# Changing a minibinder against a Deinococcus DUF3349 protein

The target was a DUF3349 domain-containing protein from Deinococcus.

Target sequence: MTDPSTDALPDELKNGAQWLRHVFPDGIPEQQYHALLAVLDPEFSDRQLARLIAHVTGRDYAYVLNDLYRIQATLPADLDLEPVRQHLNNQGFPDALDADGSHAKSSLQHPHHGRDR

Starting binder: QKLFFNLSEEQQEKLLKILIKRYEEDFEEDVRLFREKGIPFDEDIIEEALAKKLARRVKYYFKDGGLAERFRERIRERRRRRRRQ

In silico complex, binder last:
Amino acid sequence: MTDPSTDALPDELKNGAQWLRHVFPDGIPEQQYHALLAVLDPEFSDRQLARLIAHVTGRDYAYVLNDLYRIQATLPADLDLEPVRQHLNNQGFPDALDADGSHAKSSLQHPHHGRDR
Amino acid sequence: QKLFFNLSEEQQEKLLKILIKRYEEDFEEDVRLFREKGIPFDEDIIEEALAKKLARRVKYYFKDGGLAERFRERIRERRRRRRRQ
Repeated sequence: MTDPSTDALPDELKNGAQWLRHVFPDGIPEQQYHALLAVLDPEFSDRQLARLIAHVTGRDYAYVLNDLYRIQATLPADLDLEPVRQHLNNQGFPDALDADGSHAKSSLQHPHHGRDR
Repeated sequence: QKLFFNLSEEQQEKLLKILIKRYEEDFEEDVRLFREKGIPFDEDIIEEALAKKLARRVKYYFKDGGLAERFRERIRERRRRRRRQ
């Protein structure tokens, strides 16, 4: 069956997806999913991160976006980010994303265009 | 642009209108998507996340905490009106 929400990864996110697959070659552990969203949040816009994670994990884009909003609004006190942060840091995060120049953050550079992407 | 750290009052108001319109468009789009997919969601959570993210961008790019606070105040007022209905 076709899942069109995961097939349209923008070019600027393709290197990030490749890097994440390298960091998690056996897939993102379910227990680390929410922490991963929280750690990656500063590096991407909401929609970019949701698209990226949906693509890498096979999760539905809308479910990931909703999960991201929950993490942003109410970061659980018992959510431990440090294991994920250390794992990503050992693989060059965040500089590995910047060195590719492939990730993008939503910005105010185009305020009259509304949503650009 | 990066060099517009001291916006005039007119420029600040124009930016606030754009940001509020963007906030409302994003909110409506996300709610529509979640309804279409049958995803359980909480409008207050979506609004809080969107408002926090946009306010941080205002503070970061324009170095203007007063403008960011005006944006958050307008968003809080809109959330209160929505809840009362």

All structures and binding outcomes described here were predicted by computer, and none was measured.

## Around target Tyr69 and Arg47

The first mutant put phenylalanine in place of binder Gly38, a loop residue with no steady target contact, and glutamate in place of Leu50, which lay against target Tyr69. Predicted affinity fell sharply, and the starting binder remained the working design. No reliable complex emerged, possibly because a charged carboxylate was costly to bury against the tyrosine ring.

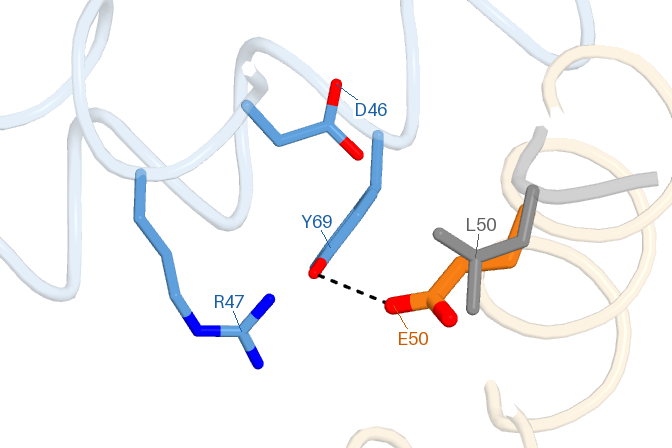
Glutamate in place of binder Leu50 near target Asp46, Arg47 and Tyr69, with the old side chain gray, the new one orange and the target residues blue. Dashes in these pictures mark polar contacts in a single prediction; the text follows the consensus of the predictions, so the two can differ.

The second mutant had phenylalanine in place of binder Asp30 and asparagine in place of Lys37. Asp30 had formed a salt bridge with target Arg47 and both touched and hydrogen-bonded to target Tyr69, while Lys37 had paired with target Asp60. These changes were expected to weaken binding greatly. The binder could not be placed with confidence, plausibly because two charge pairs were removed at once.

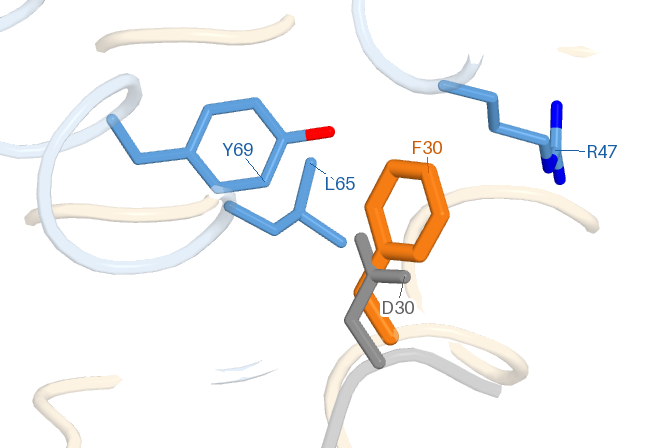
Phenylalanine in place of binder Asp30, with target Arg47, Leu65 and Tyr69.

Next came aspartate in place of binder Glu29, leucine in place of Asp30, alanine in place of Phe41 and proline in place of Ala49. Both original acids had paired with target Arg47, Phe41 had grazed target Asn66, and Ala49 had rested on target Tyr69 and Gln72. This mutant performed far worse than the working design in the prediction. Leu30 packed against target Leu65 and Tyr69, but both salt bridges disappeared and the binder shifted. Proline may also have strained the binder's second helix.

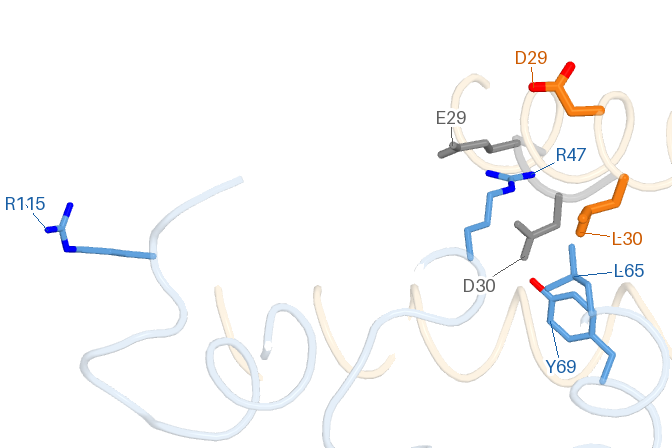
Leucine in place of binder Asp30 and aspartate in place of Glu29, with target Arg47, Leu65 and Tyr69.

Another mutant put glutamate in place of binder Asp30, the partner of target Arg47 and Tyr69, and glutamine in place of Glu48, which touched target Ala73. With these changes, the complex was predicted to form far less readily. No dependable structure resulted. Glutamate kept the charge but added a methylene group, so length may have mattered at position 30, although the change at 48 could also have been responsible.

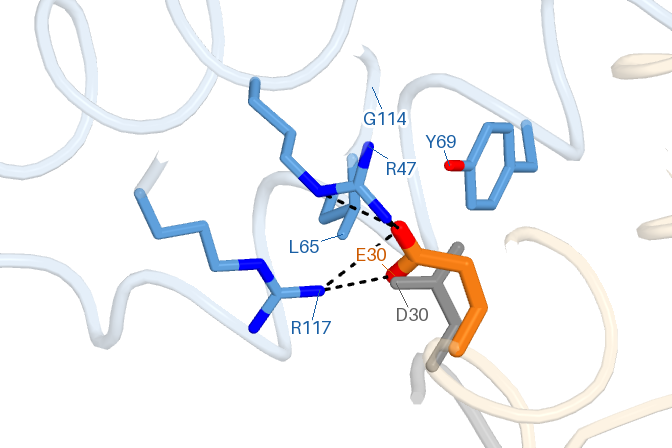
Glutamate in place of binder Asp30, with target Arg47, Leu65 and Tyr69.

## Along the binder's two helices

Leucine in place of binder Arg22 and isoleucine in place of Val58 altered two positions without steady target contacts. The modelled interaction was essentially unaffected, and neither change was kept. The new side chains did not engage the target either, which probably explained the tolerance.

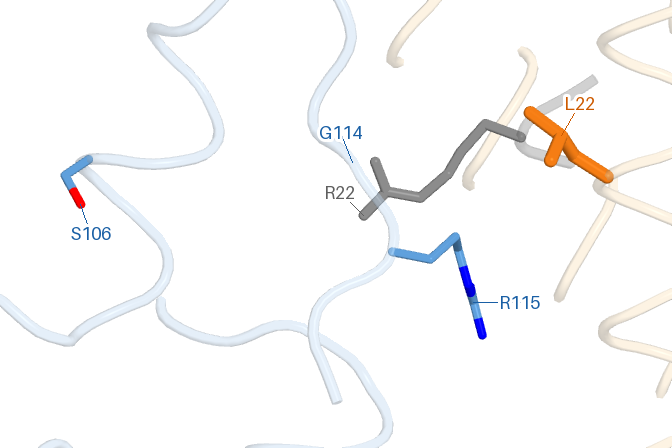
Leucine in place of binder Arg22, with target Ser106, Gly114 and Arg115.

Tryptophan in place of binder Glu29 was combined with glutamine in place of Phe34. Glu29 had paired with target Arg47, and Phe34 had covered target Ala62, Leu65, Asn66 and Tyr69. The pair greatly weakened predicted affinity and gave no trustworthy complex. Likely causes were the missing negative charge and the exchange of a broad nonpolar ring for a polar amide.

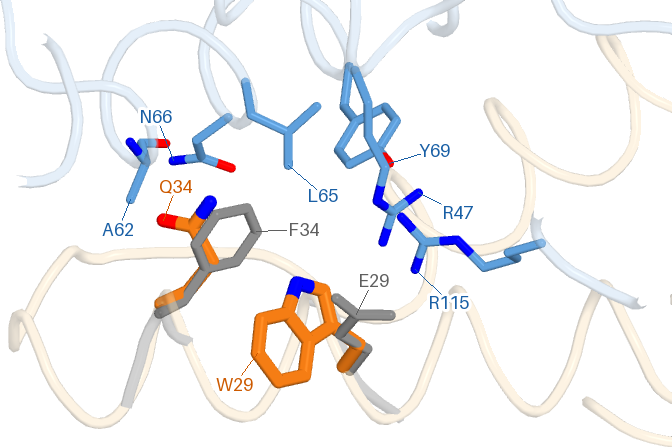
Glutamine in place of binder Phe34 and tryptophan in place of Glu29, overlaid on the earlier complex near target Arg47, Ala62, Leu65 and Tyr69.

The next mutant had phenylalanine in place of binder Ile18, which had no regular target partner, and glycine in place of Lys52, which hydrogen-bonded to the backbone of target Ala73. It was expected to leave binding about as it was, and was not adopted. The binder shifted, losing that bond and the contact between its Glu48 and target Ala73, which suggested that neither was essential.

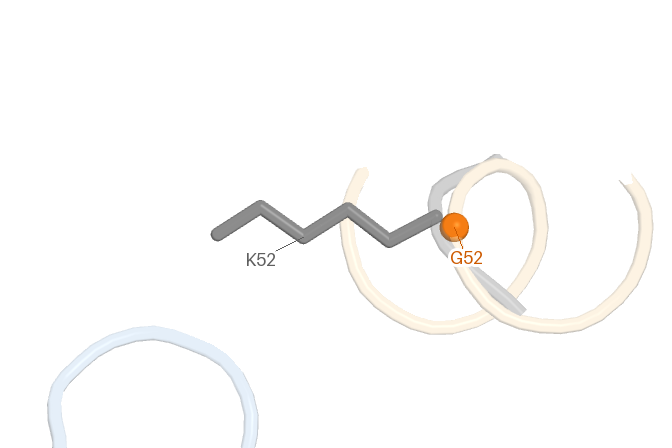
Glycine in place of binder Lys52, with the old binder overlaid on the new pose and no target residue near enough to show.

Glutamate was then put in place of binder Asp26, a salt-bridge partner of target Arg47, and histidine in place of Ala49, which sat against target Tyr69 and Gln72. The mutant was predicted to perform worse than the working design. His49 gained hydrogen bonds to target Asp46 and Gln72, but Glu26 made only a backbone hydrogen bond to target Arg47, and the second helix lost contacts with target Arg70 and Ala73. The bulkier histidine may have displaced that helix.

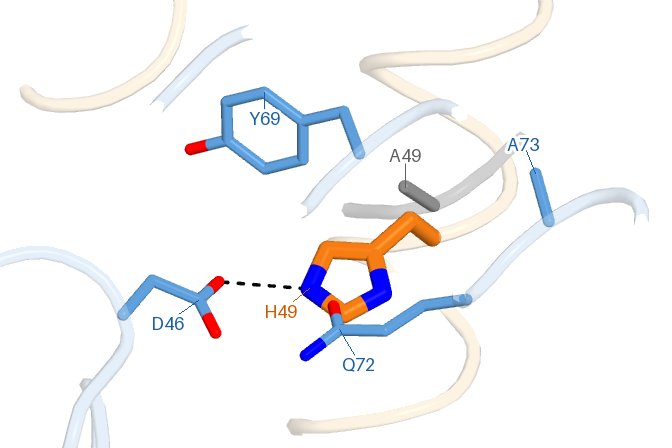
Histidine in place of binder Ala49, with target Asp46, Tyr69, Gln72 and Ala73.

## The second helix and positions outside the interface

One mutant combined phenylalanine in place of binder Leu19, valine in place of Ile46, asparagine in place of Lys52 and leucine in place of Lys53. Leu19 had lacked a steady target contact, Ile46 had touched target Tyr69, Lys52 had bonded to target Ala73, and Lys53 had bridged target Asp41 and Asp46. The complex was predicted to form more readily, and this became the working design.

Val46 still met target Tyr69, while Asn52 only brushed the target. Leu53 packed against target Asp46, Tyr69 and Gln72, and in the shifted complex binder Arg56 took over the salt bridge to target Asp41. Gaining packing while retaining a charge pair was a plausible benefit, though no single change could be credited.

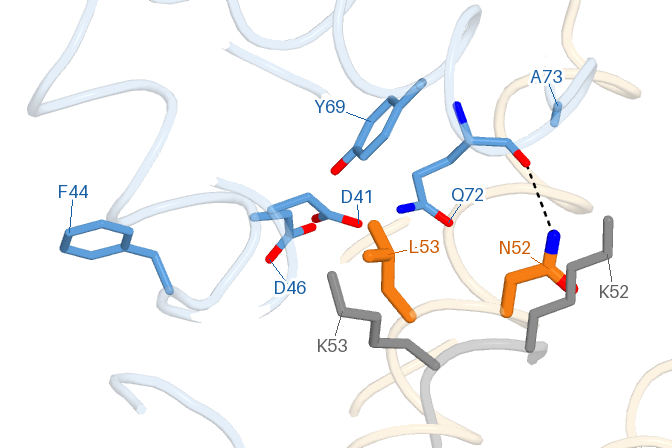
Leucine in place of binder Lys53 and asparagine in place of Lys52, with target Asp41, Asp46, Tyr69, Gln72 and Ala73.

Tyrosine in place of binder Phe4 and valine in place of Leu15 followed, both at positions with no lasting target contact. The modelled interaction benefited, and both changes entered the working design. Neither new residue engaged the target, so the contacts did not explain the gain.

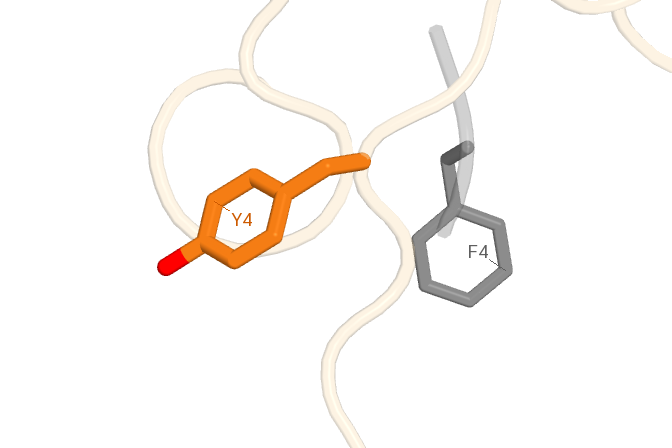
Tyrosine in place of binder Phe4, with the old binder overlaid on the new pose and no target residue within drawing range.

The following mutant carried tyrosines in place of binder Glu29 and Lys37, arginine in place of Ile45 and threonine in place of Leu53. The first two had paired with target Arg47 and Asp60, respectively; Ile45 had touched target Arg70, and Leu53 had covered target Asp46, Tyr69 and Gln72. Predicted affinity dropped steeply, with no reliable binding arrangement. Lost salt bridges, reduced packing and repulsion between binder Arg45 and target Arg70 could all have contributed.

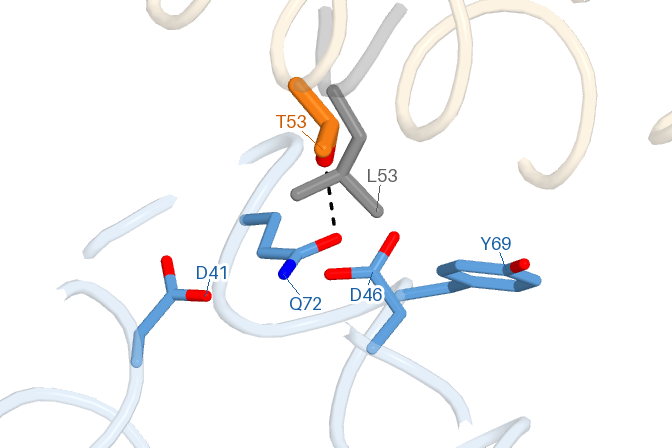
Threonine in place of binder Leu53, with target Asp41, Asp46, Tyr69 and Gln72.

Glutamine in place of binder Ile45 and leucine in place of Val46 changed residues lying against target Arg70 and Tyr69, respectively. Together they were expected to weaken binding severely. Leu46 still reached the tyrosine, but Gln45 lost hold of the target, and binder Asp30 came close to the like-charged target Asp46. A nonpolar residue at 45 may have better suited the aliphatic stem of target Arg70.

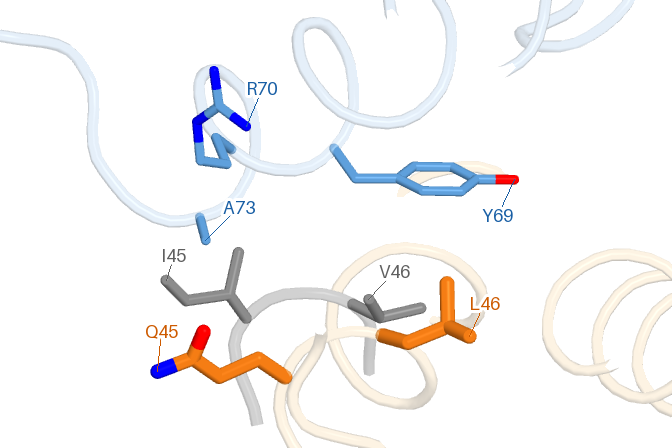
Glutamine in place of binder Ile45 and leucine in place of Val46, with target Tyr69, Arg70 and Ala73.

Asparagine in place of binder Arg56 came with valine in place of Tyr60. Arg56 had held target Asp41 through a salt bridge and a hydrogen bond to its backbone, whereas Tyr60 had no steady partner at this stage. In the prediction, the mutant performed far worse than the working design. The binder moved, and neither new residue held a target contact. Asparagine, short and neutral, probably could not stand in for arginine.

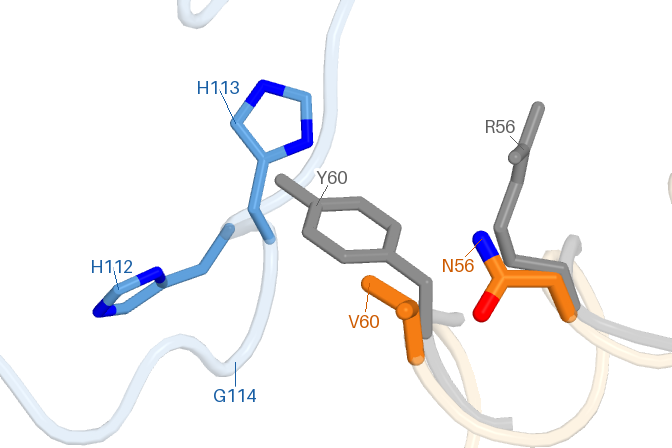
Asparagine in place of binder Arg56 and valine in place of Tyr60 near target His112, His113 and Gly114, with the old binder overlaid on the new pose.

## Across both helices and their connecting loop

The next changes were glutamine in place of binder Arg22, asparagine in place of Asp30, glutamine in place of Ala49 and phenylalanine in place of Leu54. Asp30 had engaged target Arg47 and Tyr69, Ala49 had touched that same tyrosine, and the others had no steady contacts. The complex was predicted to form much less readily. Asn30 hydrogen-bonded to both partners but could not form a salt bridge. Gln49 spread onto target Gln72 and Ala73, while binder Arg56 lost its salt bridge to target Asp41. Lost charge and added bulk were both plausible causes.

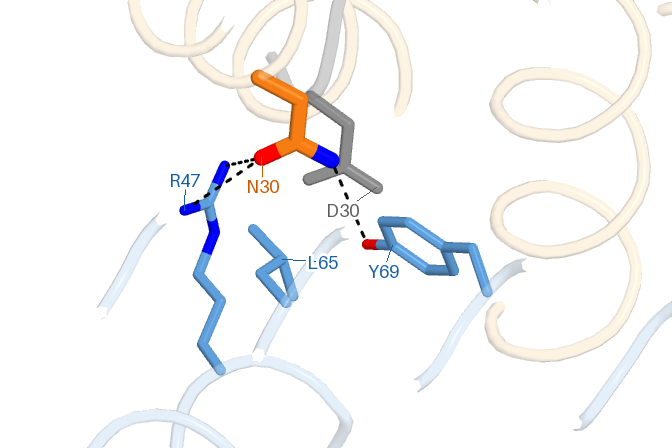
Asparagine in place of binder Asp30, with target Arg47, Leu65 and Tyr69.

Another mutant had tyrosine in place of binder Asp26, histidine in place of Lys37, tryptophan in place of Arg57 and glutamate in place of Tyr60. Asp26 and Lys37 had paired with target Arg47 and Asp60, Arg57 had lain against the like-charged target Arg115, and Tyr60 had no regular partner. The modelled interaction suffered greatly. Trp57 met target Ser45, both salt bridges gave way to hydrogen bonds, and binder Leu53 left target Tyr69 and Gln72. These losses apparently outweighed any relief of repulsion.

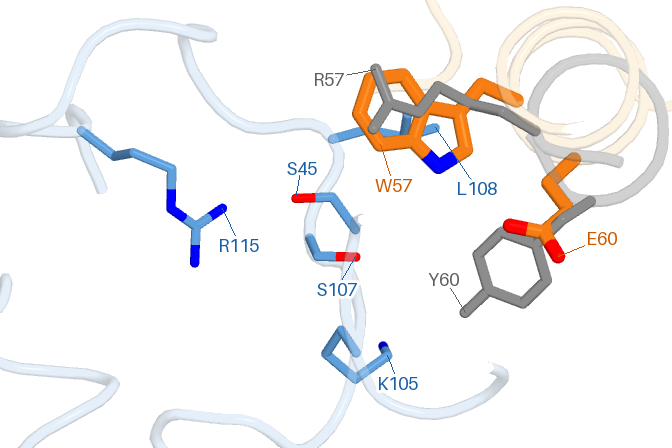
Tryptophan in place of binder Arg57 and glutamate in place of Tyr60, with target Ser45, Leu108 and Arg115.

Valine was put in place of binder Ile39, a loop residue resting on target Ala62, Tyr63 and Asn66, and tyrosine in place of binder Phe62, which had no steady target contact. Predicted affinity improved, and the mutant became the working design. Val39 kept the same partners, and Tyr62 gained none. Binder Lys37 now also touched target Ala62, although binder Asp26 and Pro40 loosened their contacts. The smaller valine may have let the loop settle differently, but the contacts offered no clear explanation.

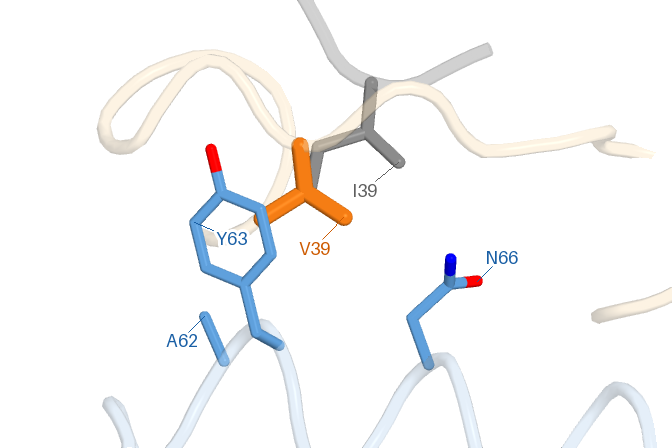
Valine in place of binder Ile39, with target Ala62, Tyr63 and Asn66.

Then came isoleucine in place of binder Asp26, aspartate in place of Pro40, valine in place of Ile45 and lysine in place of Leu53. The first two had only skimmed the target, Ile45 had touched target Arg70, and Leu53 had covered target Asp46, Tyr69 and Gln72. This mutant was predicted to perform worse than the working design. Val45 kept its contact, and Asp40 made a backbone hydrogen bond to target Asn66. Lys53 regained its salt bridges to target Asp41 and Asp46, but the leucine packing and the bridge from binder Arg56 vanished, possibly an unfavorable trade.

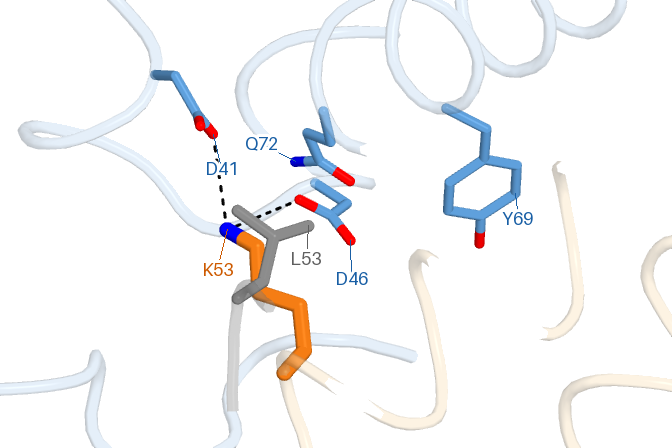
Lysine in place of binder Leu53, with target Asp41, Asp46, Tyr69 and Gln72.

A further mutant had valine in place of binder Phe34, threonine in place of Lys37, serine in place of Leu53 and phenylalanine in place of binder Tyr61. Phe34 and Leu53 had packed around target Tyr69, Lys37 had engaged target Asp60 and Ala62, and Tyr61 had touched target Pro111 and bonded to the backbone of target His113 and Gly114. The complex was expected to form far less readily. Val34 retained only target Leu65 and Asn66, Thr37 lacked the salt bridge, Ser53 merely grazed target Gln72, and Phe61 held no contact. New packing on target Tyr69 by binder Phe27 and Val31 seemingly could not compensate.

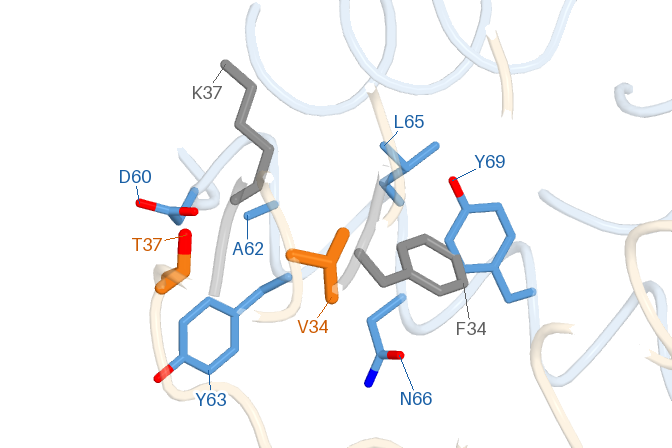
Valine in place of binder Phe34 and threonine in place of Lys37, with target Asp60, Ala62, Leu65, Asn66 and Tyr69.

## The whole interface

The best design carried Tyr4, Val15, Phe19, Val39, Val46, Asn52, Leu53 and Tyr62. It was predicted to bind far better than the starting binder, through a confidently modelled interface.

Final binder: QKLYFNLSEEQQEKVLKIFIKRYEEDFEEDVRLFREKGVPFDEDIVEEALANLLARRVKYYYKDGGLAERFRERIRERRRRRRRQ

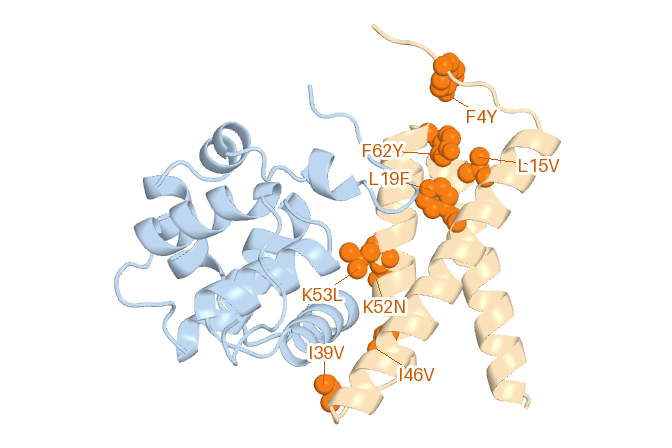
The whole final complex, with the target pale blue, the binder pale orange and the side chains that differ from the start as orange spheres.

The predictions favored nonpolar packing around target Tyr69, supplied by binder Phe34, Val46, a small Ala49, Leu50 and Leu53. Binder Leu33 and Val39 extended this surface over target Ala62, and Ile45 met target Arg70. Complementary charges bordered it: binder Glu29 and Asp30 faced target Arg47, binder Lys37 faced target Asp60, and binder Arg56 faced target Asp41. Binder Arg57, Tyr60 and Tyr61 contacted the target segment from Leu108 to Gly114, with position 61 apparently using its hydroxyl.

The predictions disfavored mutants that replaced binder Asp30, even with glutamate or asparagine, removed the positive charge at 37 or 56, enlarged Ala49, or put polar side chains at 34, 45, 50 or 53. Because every mutant combined changes, these preferences for individual positions remained inferences.